Engineer: The target is Prp, a bacterial ribosomal processing cysteine protease, and the binder is a nanobody.

Target sequence: MIKVHLIKKDDQYISLEVVGHANYAEHGQDLVCAAVSAIVIGGFNAFNDSDIKSIELKEGYAFVEVDLNKGQEVLKVLEIQLKTLEESYPKYIKIK

Starting nanobody: EVQLVESGGGLVQAGGSLRLSCVASGITFYAFVAAWYRQPPGNERDWVATILRRLTSYADSVKGRFTVSRDNAKNTLYLQMNSLEPEDTATYYCWDLLRGIWGQGTLVTVSS

Here is the predicted structure of the unmutated complex.
């Protein structure tokens, strides 16, 4: 199962953590893992250096923390895309 | 077919520098995201650094000493390694994050 942890404070996106999107165990899981990987990698490619407080991207793990009021539109798109997957594939992805 | 080929490894004295290359064939670089990993002798593979289109991320053990870069016209990624220590001795691998493809690796030996 892919786990997504999104933190907001005072209507501002703070950080996003995604874990388990490299675990292709079965047909169906591999489709969701590929979709999440593309969303996360593509989204992280959209940030500028000035947006980022902290970033880590490696096999099956993605994390970003943004500076105050930075990267908000990118994280908004990422949230919408990941929630779209969760609504379609609730067995394979969970957003907290 | 996408292939990754690392080069530039060798023997170097502690405090020295090396630049590793990873040539990617079968793709055109734009949004390609890759990582450098290393496997010390007798140990598991450790994450070293990731390079995105505009951003880089480093393991704490190499921060300030290693720099990743890319030349999109040559489909090549680089790992500049400075202030090398014997603990940096490992086989270094280039890894395509999205496709899950590894290169063959290049050996780096840092002597005292």
């Amino acid at each position: 199962m892919i786990k997504v942890h999104l933190i907001k404070k005072d209507d501002q996106y703070i950080s996003l953590e995604v874990v388990g999107h490299a675990n292709y165990a079965e047909h169906g899981q591999d489709l969701v893992c590929a979709a999440v990987s593309a969303i996360v990698i593509g989204g992280f490619n959209a940030f500028n250096d000035s947006d980022i407080k902290s970033i880590e991207l490696k096999e099956g793990y993605a994390f970003v923390e943004v500076d105050l009021n930075k990267g908000q539109e990118v994280l908004k798109v990422l949230e919408i895309q990941l929630k779209t997957l969760e609504e379609s594939y609730p067995k394979y992805i969970k957003i907290k | 077919e996408v292939q990754l080929v690392e080069s530039g490894g060798g023997l170097v004295q502690a405090g020295g520098s090396l630049r590793l290359s990873c040539v990617a064939s079968g793709i055109t670089f734009y949004a390609f995201v890759a990582a450098w990993y290393r496997q010390p002798p007798g140990n598991e593979r450790d994450w070293v650094a990731t390079i995105l289109r505009r951003l880089t991320s480093y393991a704490d053990s190499v921060k300030g000493r290693f720099t990743v870069s890319r030349d999109n016209a040559k489909n090549t990624l680089y790992l500049q390694m400075n202030s090398l220590e014997p603990e940096d001795t490992a086989t270094y691998y280039c890894w395509d994050l999205l496709r899950g493809i590894w290169g063959q690796g290049t050996l780096v030996t840092v002597s005292s």

Where is the site?

Analyst: It spans a helical face from target Ser37 to Asp49, nearby loops, and a strand from Ile55 to Lys58, with Glu59 just beyond. Numbering is sequential along each chain and follows no antibody scheme. Every structure and effect on binding here is computed, not measured.

Engineer: Call the best design so far the parent. How is binding affected by the binder changes p.Leu55Phe + p.Leu97Met?

Analyst: Negatively, in the prediction. In CDR2, Phe55 keeps leucine's contacts with target Asp49 and Ile52 and adds Ile55. In CDR3, Met97 stays against target Leu57 but trades Lys58 for Ile41, while binder Trp95 picks up that lysine. Either change could be responsible.

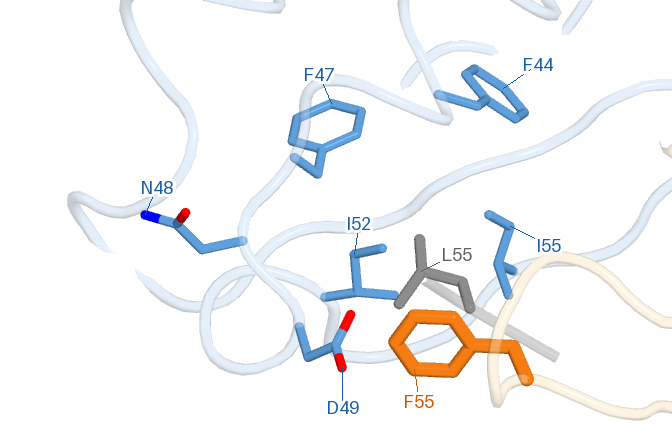
Binder p.Leu55Phe near target Asp49, Ile52 and Ile55, with the old side chain gray, the new one orange and target residues blue. The close-ups each come from a single predicted structure, whose polar contacts are dashed; the description keeps to bonds found in a majority of the models.

Engineer: Does p.Leu55Phe + p.Gly100Asn disrupt association with the target?

Analyst: Yes, predicted association weakens. Phe55 again adds target Ile55, and binder Tyr37 gains packing against target Glu59. CDR3 position 100 has no lasting contact before or after, so the contacts don't explain the loss.

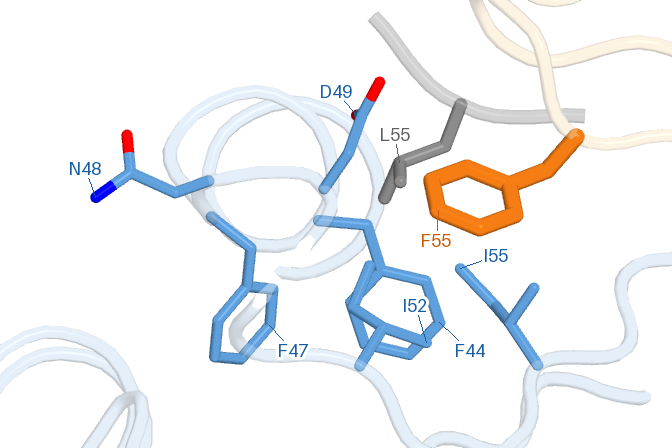
Binder p.Leu55Phe beside target Phe47, Asp49, Ile52 and Ile55.

Engineer: Characterise the effect of p.Ser57Asn.

Analyst: Unfavourable: modelled binding suffers. Ser57 in CDR2 rests against target Ile55 and hydrogen-bonds to its backbone. Asparagine gives up both interactions and lies against target Glu56, while binder Arg53 loses its packing with target Asn45. The larger amide may fit poorly so close to the strand.

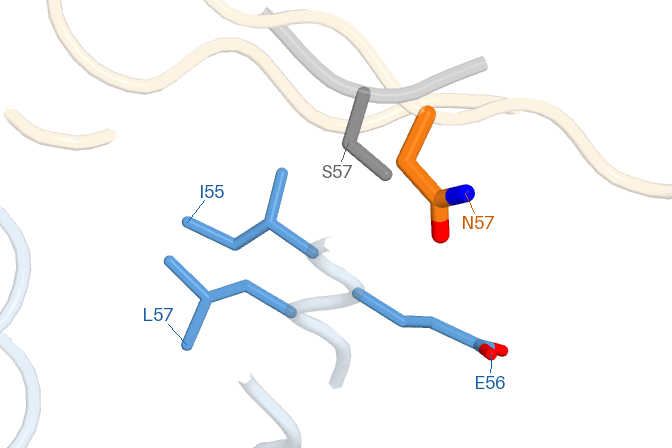
Binder p.Ser57Asn with target Ile55, Glu56 and Leu57.

Engineer: Is p.Leu52Thr + p.Trp95Lys affinity-enhancing, affinity-reducing or affinity-neutral?

Analyst: Affinity-enhancing, as computed, and this variant becomes the parent. In CDR2, Leu52 lies against target Phe44, Asn45 and Leu57, which the smaller threonine only grazes. In CDR3, Lys95 replaces tryptophan's packing against target Glu59 with a salt bridge. Pairing those opposite charges plausibly helps, but the two changes arrive together and neither can take the credit alone.

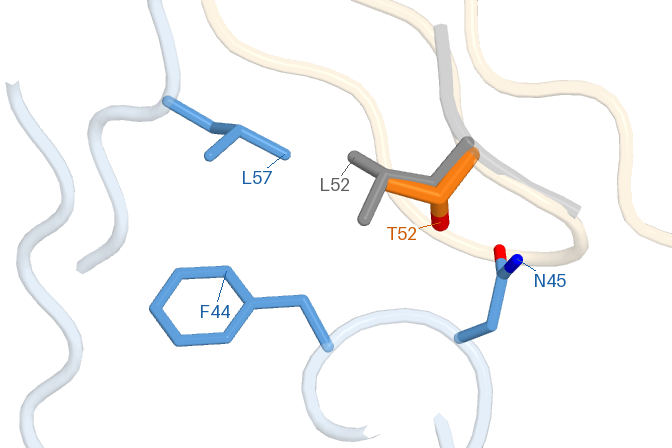
Binder p.Leu52Thr with target Phe44, Asn45 and Leu57.

Engineer: Rank p.Ala31Leu against the parent: which binds more strongly?

Analyst: The variant is predicted to be stronger. This CDR1 position keeps its backbone hydrogen bond to target Asn45, and the longer side chain gains no contact of its own. Elsewhere, binder Leu55 now reaches target Phe47, so the benefit may be indirect. The parent now carries p.Ala31Leu + p.Leu52Thr + p.Trp95Lys.

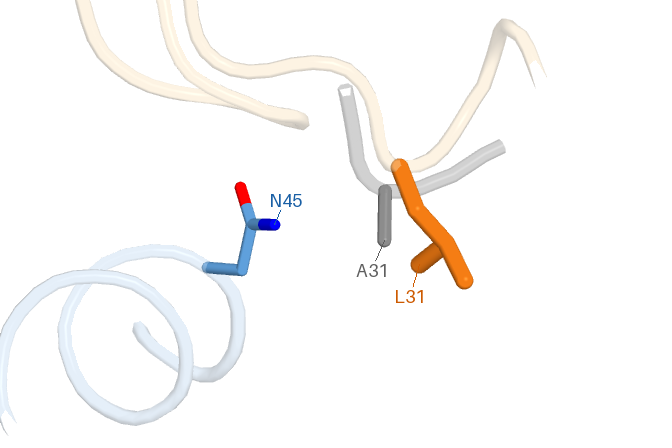
Binder p.Ala31Leu beside target Asn45.

Engineer: On this parent, does p.Leu55Phe + p.Leu97Met bring stronger binding?

Analyst: No, predicted binding weakens greatly. Binder Leu55 sits among target Phe47, Asp49, Ile52 and Ile55, and phenylalanine loses Phe47. Met97 preserves contact with target Leu57 and Lys58. Binder Ser57 loses its hydrogen bond and Arg53 its packing, which suggests a wider disturbance of CDR2.

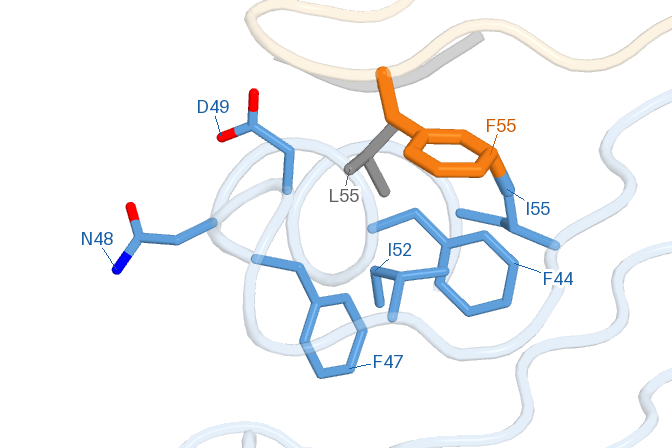
Binder p.Leu55Phe among target Phe47, Asp49, Ile52 and Ile55.

Engineer: How is binding affected by p.Val33Trp + p.Arg53Glu?

Analyst: Very negatively, by prediction. In the parent, CDR1 Val33 touches target Ile41, and CDR2 Arg53 packs and hydrogen-bonds with target Asn45. The variant can't be placed reliably on the target, so its contacts are unknown. Tryptophan's bulk and the charge reversal are both possible causes.

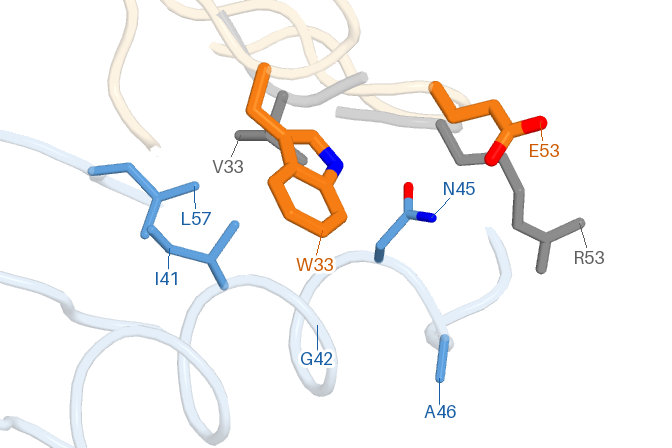
Binder p.Val33Trp + p.Arg53Glu with target Ile41, Asn45 and Ala46.

Engineer: Does p.Leu55Phe + p.Gly100Asn disrupt the current parent's association?

Analyst: Yes, modelled association is badly disrupted. Of leucine's partners, Phe55 retains only target Ile55, while Asn100 merely brushes target Tyr24 and Glu59. Binder Arg53, Ser57 and Leu97 also lose packing against target Asn45, Ile55 and Lys58, respectively.

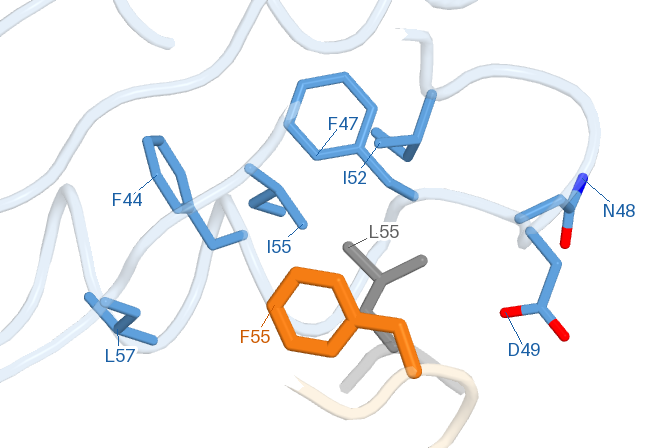
Binder p.Leu55Phe with target Phe47, Ile52, Ile55 and Leu57.

Engineer: Characterise p.Leu55Phe + p.Ser57Gln.

Analyst: Strongly unfavourable for computed binding. Phe55 loses target Phe47 and Asp49. Gln57 hydrogen-bonds to the backbone of target Ile55 and Leu57 and touches Glu56, but the binder's framework Trp47 loses that glutamate. The added hydrogen bonding apparently can't make up for the lost packing.

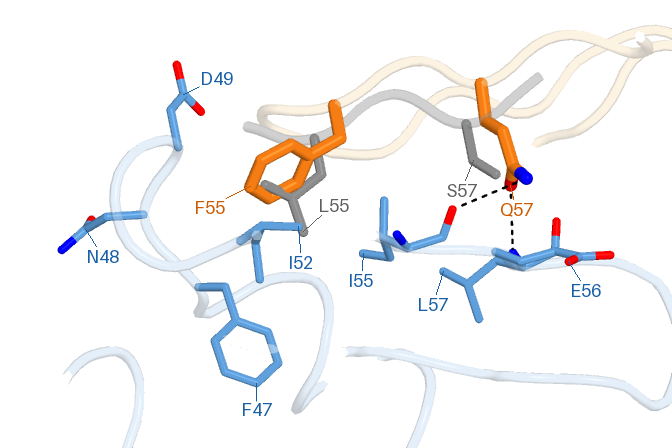
Binder p.Leu55Phe + p.Ser57Gln with target Ile52, Ile55, Glu56 and Leu57.

Engineer: Categorise p.Leu55Phe on its own.

Analyst: Sharply affinity-reducing, in the prediction. The ring meets target Phe44 and Ile55 but gives up Phe47, Asp49 and Ile52, while binder Val33 gains target Asn45. This change alone is enough for a large loss. Both side chains are hydrophobic, so shape probably matters, with branched leucine fitting this patch better than a broad, flat ring.

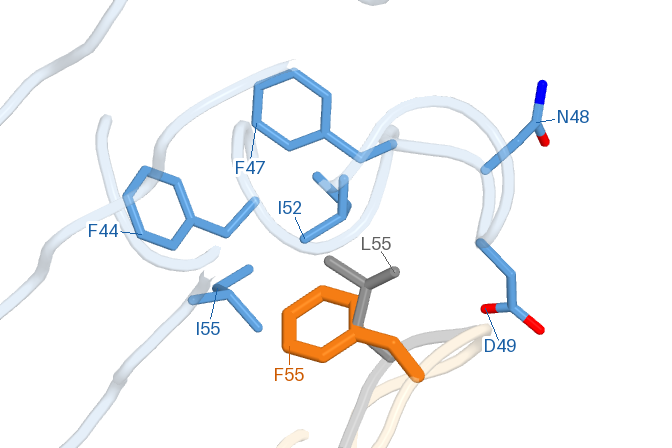
Binder p.Leu55Phe near target Phe44, Phe47, Ile52 and Ile55.

Engineer: Which binds more strongly, p.Leu55Phe + p.Lys95Trp or the parent?

Analyst: The parent, by a wide predicted margin. Phe55 again touches only target Phe44 and Ile55, and restoring Trp95 exchanges the salt bridge to target Glu59 for simple packing. Since phenylalanine alone is so costly, the variant doesn't show what that bridge is worth.

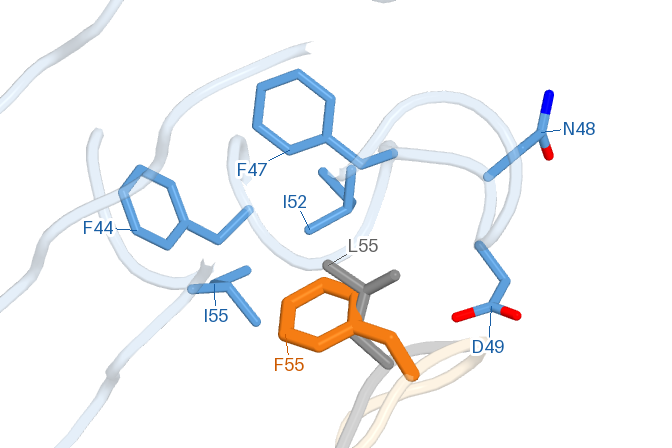
Binder p.Leu55Phe with target Phe44, Asp49 and Ile55.

Engineer: Does p.Arg54Ser + p.Leu55His bring stronger binding?

Analyst: No, modelled binding weakens. In CDR2, Ser54 swaps arginine's contact with target Asn48 for hydrogen bonds to Asp49 and the Phe47 backbone. His55 keeps only target Ile52 and Ile55. Binder Arg53 gains a bond to the target Phe47 backbone, but binder Ser57 loses its bond to the strand. The new polar contacts seem not to repay what is lost.

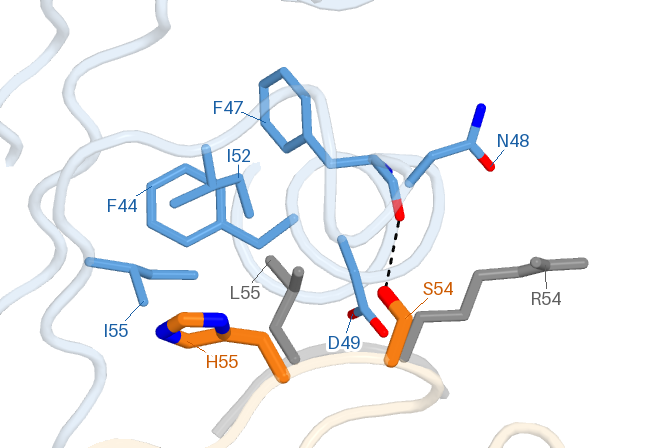
Binder p.Arg54Ser + p.Leu55His with target Phe47, Asn48, Asp49 and Ile52.

Engineer: How is binding affected by p.Val33Trp + p.Thr50Ser?

Analyst: Very negatively, as computed. The parent's CDR2 Thr50 lies against target Leu57 and hydrogen-bonds to its backbone. Serine keeps the hydroxyl and drops a methyl, but no dependable arrangement of the complex emerges. Both variants with Trp33 share that problem, which suggests crowding near target Ile41, though neither isolates it.

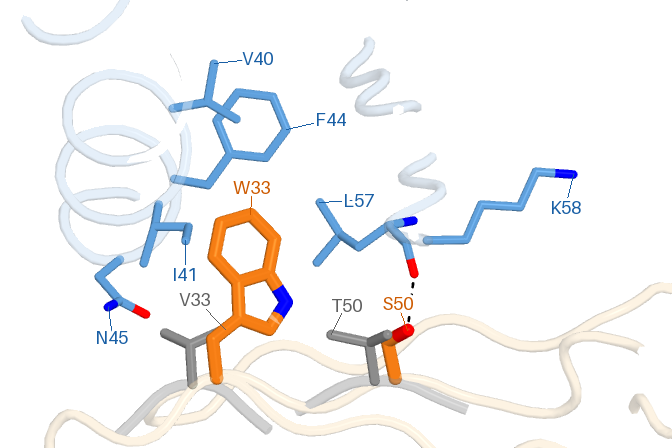
Binder p.Val33Trp + p.Thr50Ser with target Ile41, Phe44 and Leu57.

Engineer: Does p.Arg53Val + p.Leu98Ile disrupt association?

Analyst: Yes, severely, in the prediction. Val53 still touches target Asn45 and bonds to it through the binder backbone, but arginine's bond to the Asn45 backbone is gone. In CDR3, Leu98 covers target Ser37, Ala38 and Ile41, whereas isoleucine reaches only Ile41, and binder Leu97 loses the strand. Both replacements branch close to the backbone, and either may lack the reach needed.

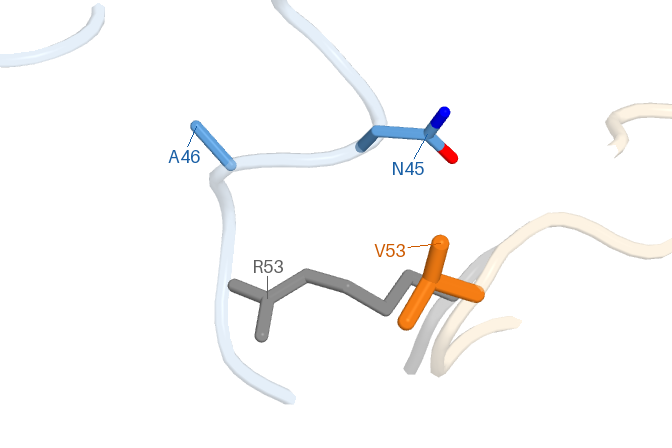
Binder p.Arg53Val beside target Asn45 and Ala46.

Engineer: Characterise the effect of p.Ser57Gly.

Analyst: Neutral: predicted binding is about the same, and the parent stays. Glycine loses serine's hydrogen bond and hardly meets target Ile55, while binder Trp47 gains a bond to the backbone of target Leu57. The hydroxyl therefore looks dispensable, perhaps because the new bond compensates.

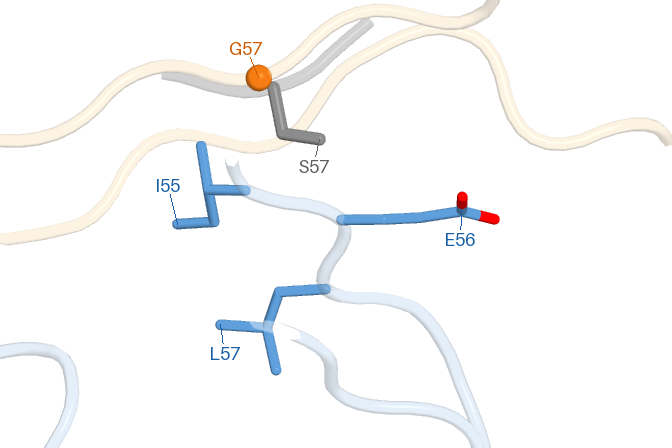
Binder p.Ser57Gly with target Ile55, Glu56 and Leu57.

Engineer: How would you categorise p.Leu97Tyr?

Analyst: Affinity-reducing, as modelled. Tyrosine keeps target Leu57 and Lys58, adds Ile41 and Glu59, and hydrogen-bonds to the Lys58 backbone. Binder Trp47 and Ser57 also gain interactions with target Leu57. These gains don't explain the result, and they show that more contacts need not mean a better design.

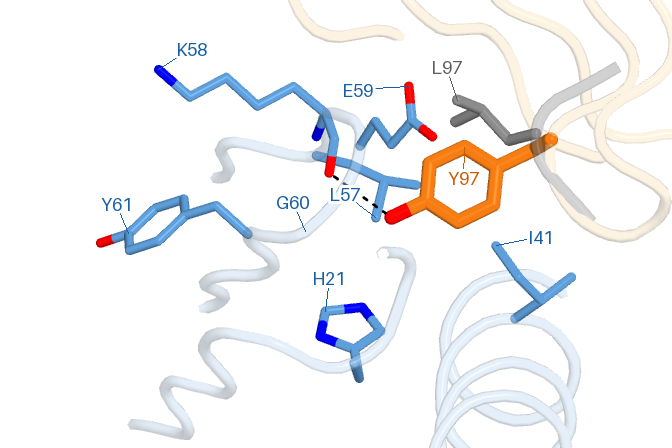
Binder p.Leu97Tyr with target Ile41, Leu57, Lys58 and Glu59.

Engineer: Rank p.Leu55Arg + p.Ser57Gln against the parent.

Analyst: The parent is expected to bind far more strongly. Arg55 forms a salt bridge with target Asp49 and bonds to the Asp49 and Ile52 backbones, but loses Phe47. Gln57 shifts from target Ile55 to Glu56 and Leu57. Binder Arg53 loses its packing and its own backbone's bond with target Asn45, so fitting the longer side chains may unsettle neighbouring contacts.

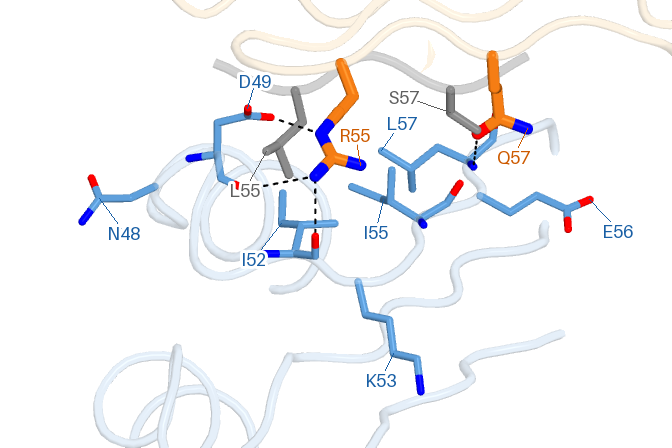
Binder p.Leu55Arg + p.Ser57Gln with target Asp49, Ile52, Glu56 and Leu57.

Engineer: Does p.Thr50Tyr + p.Thr52Asn bring stronger binding?

Analyst: No, computed binding falls steeply. Tyr50 lies against target Ile55 and Leu57 but lacks threonine's hydrogen bond to the strand. Asn52 bonds to the target Phe44 backbone and touches Asn45, while binder Arg53, Leu55 and Leu97 each lose some packing. Extra bulk at either position may push the surfaces out of register.

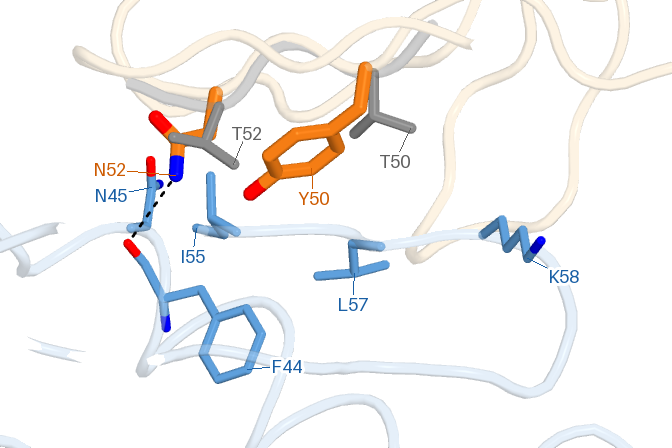
Binder p.Thr50Tyr + p.Thr52Asn with target Phe44, Asn45, Ile55 and Leu57.

Engineer: How is binding affected by p.Ser57Gln alone?

Analyst: Very negatively, in the prediction. Glutamine still touches target Ile55 but loses the hydrogen bond. Binder Trp47, Arg53 and Leu55 lose packing with target Glu56, Asn45 and Phe47, respectively. Since glycine is tolerated and both amides are costly, size is a likelier explanation than the missing bond.

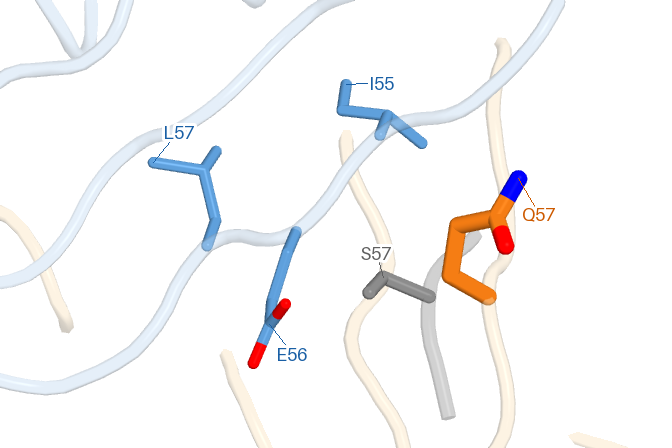
Binder p.Ser57Gln with target Ile55, Glu56 and Leu57.

Engineer: Which design is best overall?

Analyst: The one carrying p.Ala31Leu + p.Leu52Thr + p.Trp95Lys. It is predicted to bind far better than the starting nanobody, and its interface is modelled with confidence.

Its sequence: EVQLVESGGGLVQAGGSLRLSCVASGITFYLFVAAWYRQPPGNERDWVATITRRLTSYADSVKGRFTVSRDNAKNTLYLQMNSLEPEDTATYYCKDLLRGIWGQGTLVTVSS

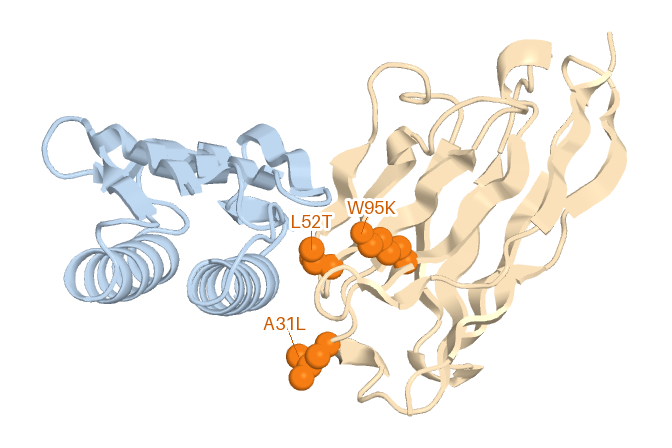
The whole final complex, with the target pale blue, the binder pale orange and the side chains that differ from the start as orange spheres.

Engineer: What does this target want from a binder?

Analyst: The predictions favour aliphatic side chains of the right shape. Binder Leu55 fits among target Phe47, Asp49, Ile52 and Ile55, and binder Leu97 suits target Leu57 and Lys58. Binder Val33 and Leu98 cover the helix around target Ile41, though the evidence for keeping them comes only from paired changes.

Along the target strand, they favour a small residue at binder position 57, serine or glycine. Binder Thr50 and Tyr37 supply hydrogen bonds to the backbone of target Leu57 and Glu59, and binder Trp47 covers target Glu56 and Lys58. Target Asn45 is held by binder Arg53 and the backbone at position 31, where leucine is preferred to alanine. Binder Lys95, facing target Glu59, is favoured together with the smaller Thr52 on the binder.

They argue against phenylalanine at binder position 55, asparagine or glutamine at 57, and tyrosine at 97. Less certainly, they also disfavour histidine or arginine at 55 and large rings at 33 or 50. Here, preserving the existing fit tends to fare better than adding bulk to gain contacts.